# Tuning an antibody Fv against an NfeD-like protein

The target is an NfeD-like C-terminal domain-containing protein from Actinomycetes.

Target sequence: MVGRVGELIHPTRGQDGPGEVRVKVRGGTEIFLAWSEQPLRPGTSVLIVGSRGARAVDVVPWSDLPDPR

Starting Fv, with VH and VL each numbered sequentially: VH: EVQLLESGGGLVQPGGSLRLSCAASGFTSGVPGSSWVRQAPGKGLEWVSSILEDADDIYYADSVKGRFTISRDNSKNTLYLQMNSLRAEDTAVYYCARPDDEDDDYLLGLVVWGQGTTVTVSS VL: QAVLTQPASLSASPGASASLTCTLRSGISVGRSLIYWYQQKPGSPPQYLLRYYTDSSKQQGSGVPSRFSGSKDASANAGILLISGLQSEDEADYYCMILHNKSAVFGGGTKLTVL

The two are predicted to dock like this:
Amino acid sequence: MVGRVGELIHPTRGQDGPGEVRVKVRGGTEIFLAWSEQPLRPGTSVLIVGSRGARAVDVVPWSDLPDPR
Amino acid sequence: EVQLLESGGGLVQPGGSLRLSCAASGFTSGVPGSSWVRQAPGKGLEWVSSILEDADDIYYADSVKGRFTISRDNSKNTLYLQMNSLRAEDTAVYYCARPDDEDDDYLLGLVVWGQGTTVTVSS
Amino acid sequence: QAVLTQPASLSASPGASASLTCTLRSGISVGRSLIYWYQQKPGSPPQYLLRYYTDSSKQQGSGVPSRFSGSKDASANAGILLISGLQSEDEADYYCMILHNKSAVFGGGTKLTVL
């Protein structure tokens, strides 16, 4: 899963809880729990950077510049 | 066992065109993402373009956008790079690269590399 | 400012360690970056060494010796490739790469000399 792109369908809440990411795989879609450092809104394009197992992944924004301020 | 082989390089004048091919063999997985990376003589690596598992996900470096077109023929396990309006600064060895076969790494992961094909753009 | 900056050259003795840095441009956090490392010897294509995000999300390339390892220096905003127990065959060019803004971006490369 690492390096795949997806779209958030439920928001992430940073360390307070995961969202959900939809990932296109082999002619279909799969939904994973998605964790991120910062809260991210639904519709955000994300890159998968890690796995937590049990259909949970870590994500970062795919098209955003990571400038905090 | 697994192999990528580039071809189609050569000498071309500025403004000319070439089509590069990258034939994949020995792979058993589906159609993963695939990329072109180039290296000018004596210089570092420069990413050129990627086409992901879904052909709607195509990306280009700004330096080639509008001039180069990446494509794939899954029936031939072959990746292409159509290069138009070539410039002297496009002179490089062109490599194709893709994820390894062993897992679900369908990504921009540049794990397996070909040997490269040389493009020279010169008057 | 370049997206990734690597020193042009580095020298180290056989048996020692080399720490190769890959510094990200201001505004791109190393903590949120998946860093790939490649080795290239003269006349050959690049070879994948490893990728590193965190200690729990990393991958060693097939056949790459464990003396190659990845890490990050958050205070320097840099990815690190550590090569321990340097051998003469480790003399090569080394590139880092990140996936950023729908692109793959390479550093300028470091030429490692083992003397």

Every structure and binding effect described here is computed, not measured.

## Step 1: VL Leu99 to Val

Swapping VL Leu99 to Val is predicted to make the Fv bind worse. In CDR-L3, the leucine rests against target Leu47 and Trp62. The shorter valine may not reach them, though the variant cannot be placed reliably. The starting design remains the parent, meaning the best design so far.

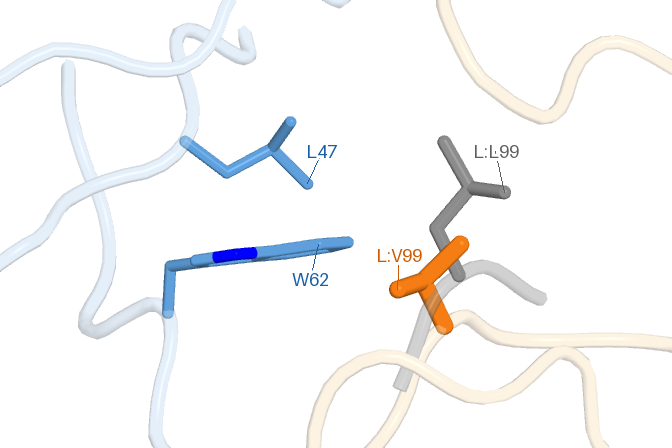
VL Leu99 to Val near target Leu47 and Trp62, with the old side chain gray, the new one orange and target residues blue. The close-ups each come from a single predicted structure, whose polar contacts are dashed; the text counts only contacts that most of the models share.

## Step 2: VH Val31 to Ala

With VH Val31 to Ala, predicted binding is about level with the parent's. Neither side chain holds a steady target contact from this CDR-H1 position, so trimming it probably costs little. The swap is dropped.

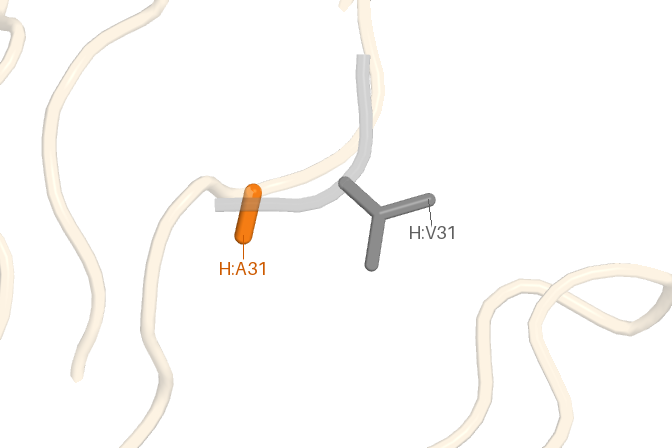
VH Val31 to Ala, with the old binder overlaid on the new pose and no target residue close enough to draw.

## Step 3: VH Asp104 to Glu

Should VH Asp104 become Glu, recognition is expected to continue much as before. Both acids only brush target Met1 and Arg4, so the added length finds no new grip. The parent stays.

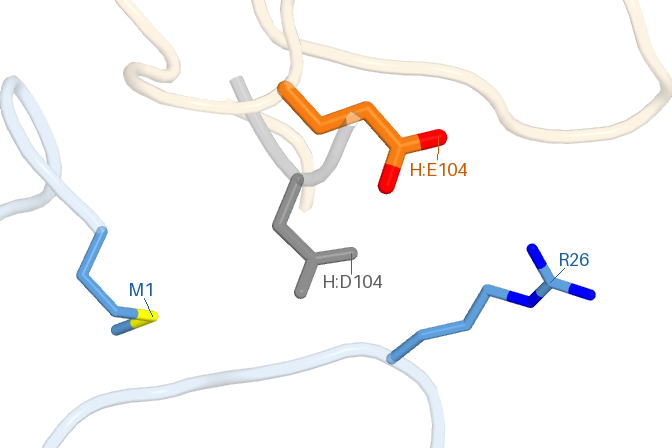
VH Asp104 to Glu near target Met1 and Arg26.

## Step 4: VH Tyr106 to Asp and VH Leu108 to Phe

Following VH Tyr106 to Asp and VH Leu108 to Phe, the complex shows improved predicted binding. In CDR-H3, Tyr106 lies against target Arg4 and hydrogen-bonds to Arg26, whereas Asp only grazes target Val2 and Gly3. Leu108 rests on target Trp62, while Phe lightly touches Gly3 and Trp62.

These lighter contacts do not explain the gain. Negative charge may suit the nearby target arginines, but neither swap can be credited alone. Both enter the new parent.

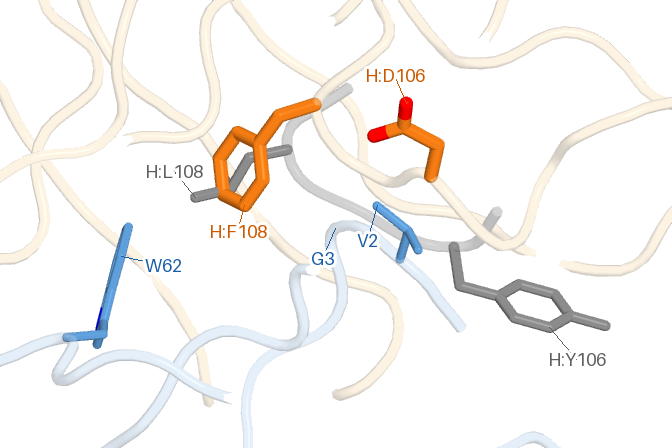
VH Tyr106 to Asp and Leu108 to Phe near target Val2, Gly3 and Trp62, with the old binder overlaid on the new pose.

## Step 5: VL Arg32 to Asn and VL Asn101 to Ser

VL Arg32 to Asn with VL Asn101 to Ser makes little difference to computed binding. Arg32's salt bridge to target Glu37 and packing on Val60 fade to light touches. Asn101 meets target Asp64 and hydrogen-bonds to the Leu65 backbone, while Ser merely skims Trp62. New packing between VL Leu34 and target Val49 may compensate. Neither swap is kept.

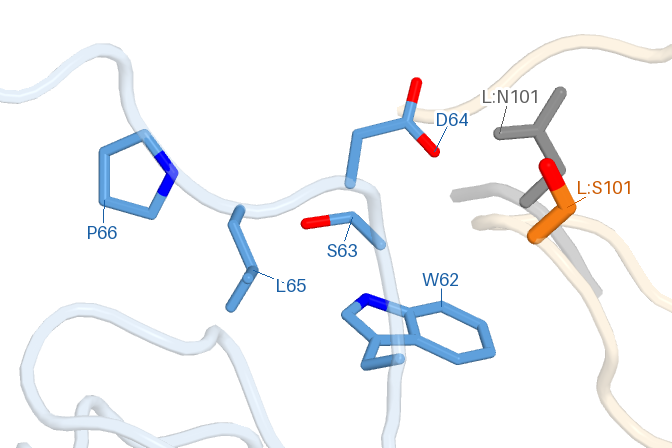
VL Asn101 to Ser beside target Trp62 through Pro66.

## Step 6: VH Phe108 to Asn

With VH Phe108 to Asn, predicted binding is greatly weakened relative to the parent. The ring that brushes target Gly3 and Trp62 becomes a polar amide, and no dependable pose emerges. Such light contacts hardly account for so large a loss. Phe108 stays.

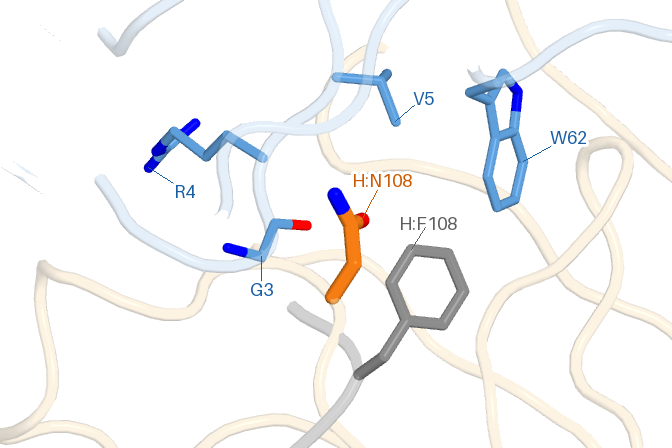
VH Phe108 to Asn, overlaid on the parent's pose, near target Gly3, Arg4, Val5 and Trp62.

## Step 7: VH Phe108 to Ser

Should VH Phe108 become Ser, recognition is predicted to remain about the same. Serine grazes only target Gly3. VH Leu107 loses its packing on target Arg4, but VH Asp104 gains hydrogen bonds to target Met1 and Arg4, perhaps offsetting this. A ring therefore seems dispensable, and polarity alone cannot explain the asparagine result. The parent is retained.

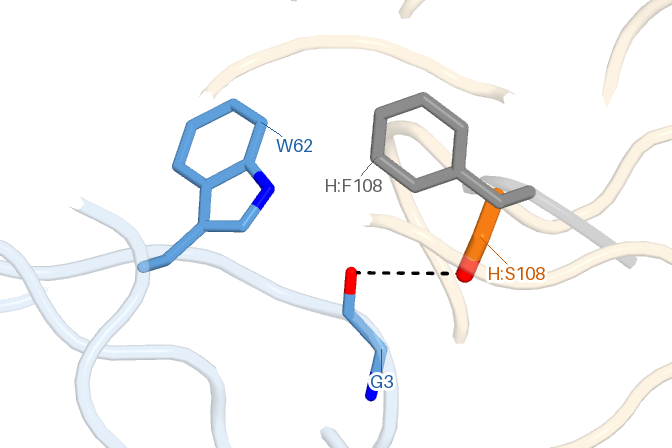
VH Phe108 to Ser near target Gly3 and Trp62.

## Step 8: VL Leu34 to Tyr

Following VL Leu34 to Tyr, modelled binding is severely impaired. This CDR-L1 leucine nestles against target Val2 and Leu47, while the variant has no reliable placement. A broad, rigid ring probably fits poorly among these aliphatic side chains. Leu34 stays.

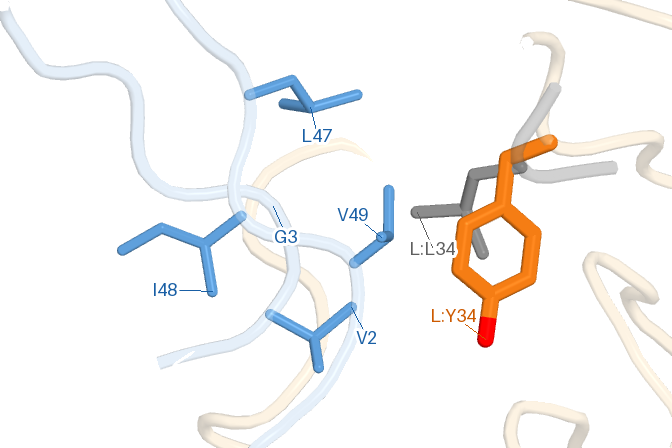
VL Leu34 to Tyr near target Val2, Leu47 and Val49.

## Step 9: VH Asp54 to Asn and VL Ser103 to Trp

VH Asp54 to Asn with VL Ser103 to Trp is predicted to make the Fv bind worse. Asp54 in CDR-H2 lies against target Lys24, which neutral Asn scarcely reaches. Trp103, like serine, only skims target Trp62.

VL Arg25 and Ile28 gain contact with target Pro68, but VH Glu53 and Tyr59 lose their packing on target Arg26 and Trp62, respectively. Lost charge attraction or added bulk could be responsible. Both swaps are dropped.

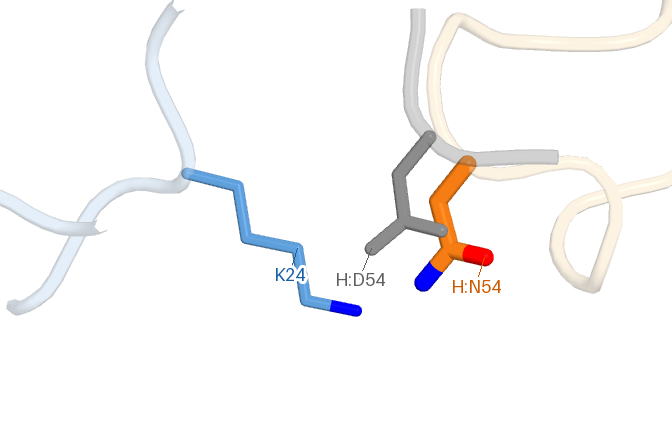
VH Asp54 to Asn near target Lys24.

## Step 10: VH Glu53 to Asp and VL Leu99 to Phe

For VH Glu53 to Asp with VL Leu99 to Phe, the prediction is weaker binding than the parent's. Glu53 forms a salt bridge with target Arg4 and leans on Arg26, whereas the shorter Asp holds no steady contact. Phe99 keeps leucine's contact with target Leu47 and adds Trp62. The lost bridge is a plausible cause, though the pairing leaves this open. Neither swap is kept.

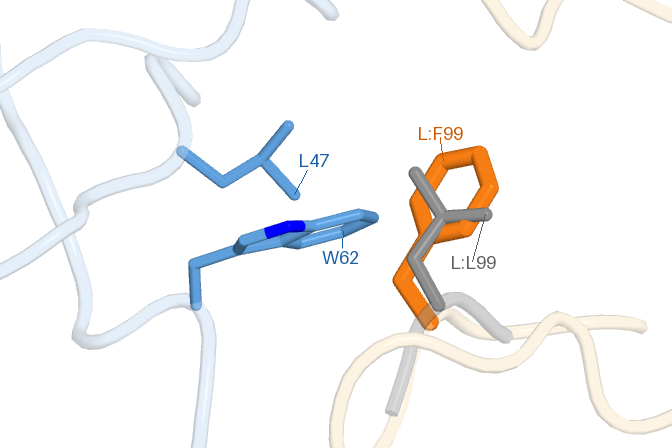
VL Leu99 to Phe near target Leu47 and Trp62.

## Step 11: VH Asp106 to Glu

Should VH Asp106 become Glu, recognition is expected to be essentially unaltered. Faint contacts with target Val2 and Gly3 shift to Val2 and Arg4. VH Asp104 gains a salt bridge to target Arg26, with no evident net benefit. Asp106 stays.

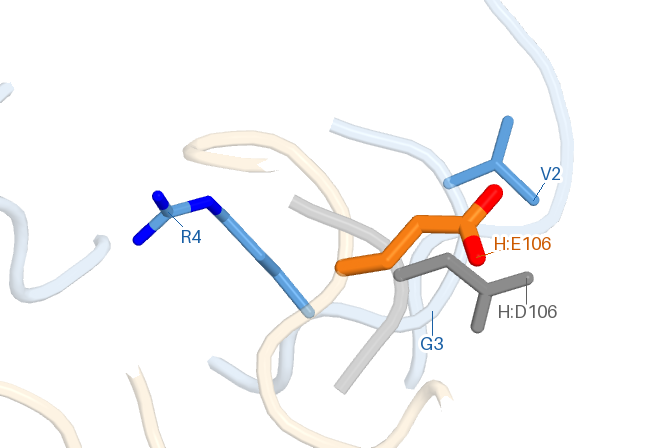
VH Asp106 to Glu near target Val2, Gly3 and Arg4.

## Step 12: VH Asp106 to Val

Following VH Asp106 to Val, computed binding is roughly unchanged. Valine trades aspartate's light touches for packing on target Arg4. VH Leu107 gains packing on target Trp62, while VH Glu53 loses it on target Arg26. Charge at position 106 thus appears unnecessary. The parent stands.

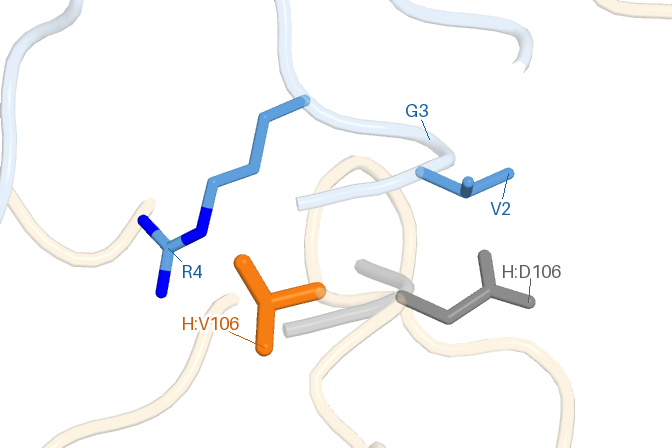
VH Asp106 to Val near target Val2, Gly3 and Arg4.

## Step 13: VL Leu34 to Phe

VL Leu34 to Phe is predicted to make the Fv bind far worse. Leucine's fit against target Val2 and Leu47 again gives way to an uncertain pose. Since Phe lacks tyrosine's hydroxyl, the ring itself is the likely problem. The swap is dropped.

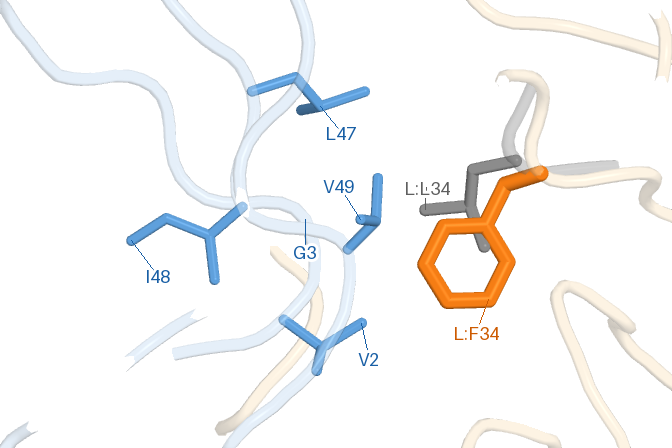
VL Leu34 to Phe near target Val2, Leu47 and Val49.

## Step 14: VH Glu53 to Tyr and VL Tyr53 to Ile

With VH Glu53 to Tyr and VL Tyr53 to Ile, predicted binding falls below the parent's. The new VH tyrosine meets target Lys24 but replaces the Arg4 salt bridge with a hydrogen bond. In CDR-L2, tyrosine's packing on target Val49 dwindles to isoleucine's light contact with Val2 and Val49.

VL Leu34 gains target Val49, but VL Arg51 loses target Val2 and VL Ser57 loses its hydrogen bond to the Val49 backbone. Either swap could be at fault, and neither is kept.

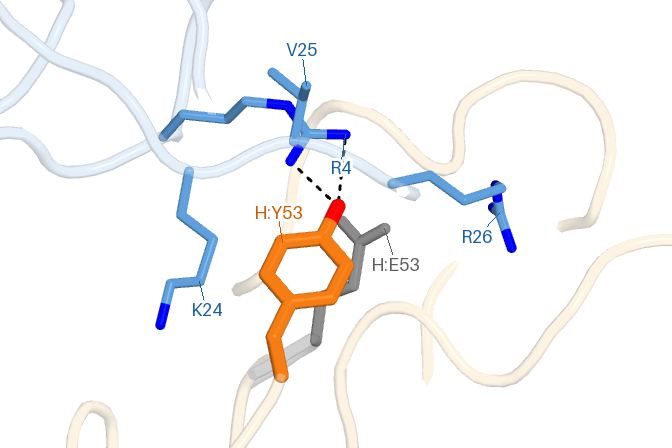
VH Glu53 to Tyr near target Arg4, Lys24, Val25 and Arg26.

## Step 15: VH Leu107 to Asp

Should VH Leu107 become Asp, recognition is predicted to improve. Leucine lies against target Arg4, whereas aspartate only brushes Gly3, Arg4 and Val5. The firmer contacts arise elsewhere: VH Leu52 settles on target Val5, and VH Asp105 meets target Met1 and makes a backbone hydrogen bond with Arg4. The smaller, acidic residue may let CDR-H3 seat better beside that arginine. This variant becomes the parent.

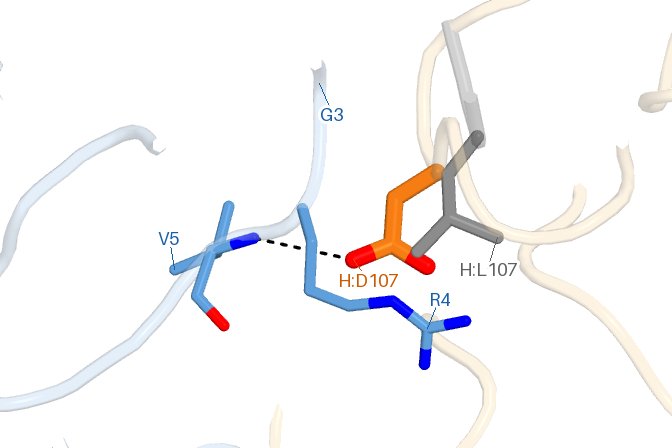
VH Leu107 to Asp near target Gly3, Arg4 and Val5.

## Step 16: VH Asp107 to Leu and VL Gly31 to Arg

Following VH Asp107 to Leu and VL Gly31 to Arg, the complex shows greatly impaired predicted binding. Leucine regains its packing on target Arg4, and Arg31 forms a salt bridge with target Glu37 where glycine had no steady contact. However, VH Asp105 loses its backbone hydrogen bond with target Arg4, and VH Asp106 its packing on target Gly3. Undoing the previous swap probably explains part of the drop, and Arg31 may add to it. The parent stays.

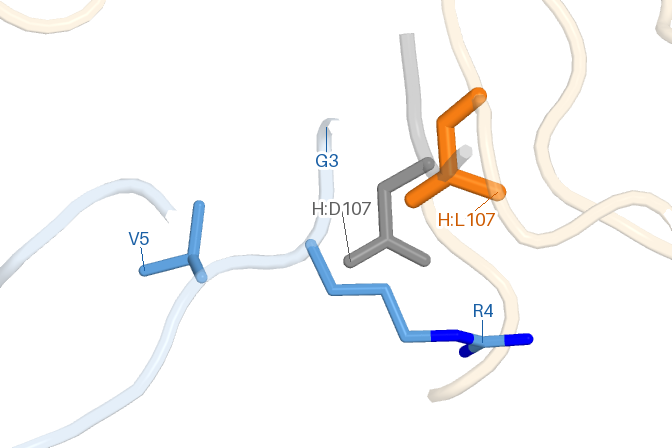
VH Asp107 to Leu near target Gly3, Arg4 and Val5.

## What the target wants from a binder

The best design comes from step 15 and carries VH Tyr106 to Asp, Leu107 to Asp and Leu108 to Phe. It is predicted to bind far better than the starting Fv, with moderate confidence in the modelled interface.

Final sequence: VH: EVQLLESGGGLVQPGGSLRLSCAASGFTSGVPGSSWVRQAPGKGLEWVSSILEDADDIYYADSVKGRFTISRDNSKNTLYLQMNSLRAEDTAVYYCARPDDEDDDDDFGLVVWGQGTTVTVSS VL: QAVLTQPASLSASPGASASLTCTLRSGISVGRSLIYWYQQKPGSPPQYLLRYYTDSSKQQGSGVPSRFSGSKDASANAGILLISGLQSEDEADYYCMILHNKSAVFGGGTKLTVL

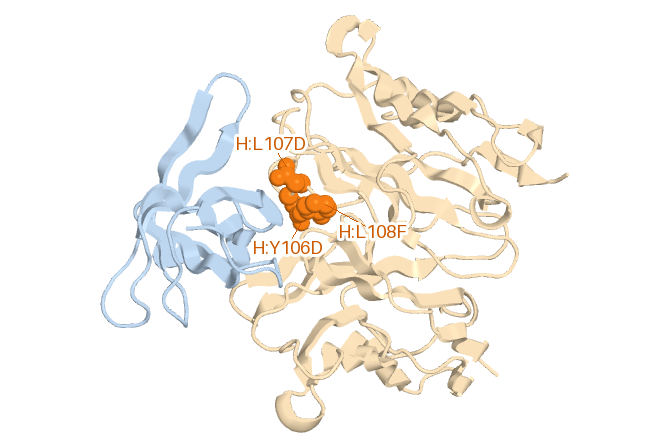
The final complex, with the target pale blue, the binder pale orange and side chains changed from the start as orange spheres.

The predictions favor acidic VH loops facing the target's basic residues: Glu53 and Asp105 pair with target Arg4, and Asp54 with target Lys24. Asp is preferred to Leu at VH position 107. VH position 106 accepts Asp, Glu or Val, and 108 accepts Phe or Ser but not Asn.

Against hydrophobic target Val2, Leu47 and Trp62, the predictions favor leucines at VL positions 34 and 99, and argue against Phe or Tyr at 34 and Val at 99. Keeping VH Glu53, VH Asp54 and VL Tyr53, which covers target Val49, also looks prudent, although that evidence comes only from paired swaps.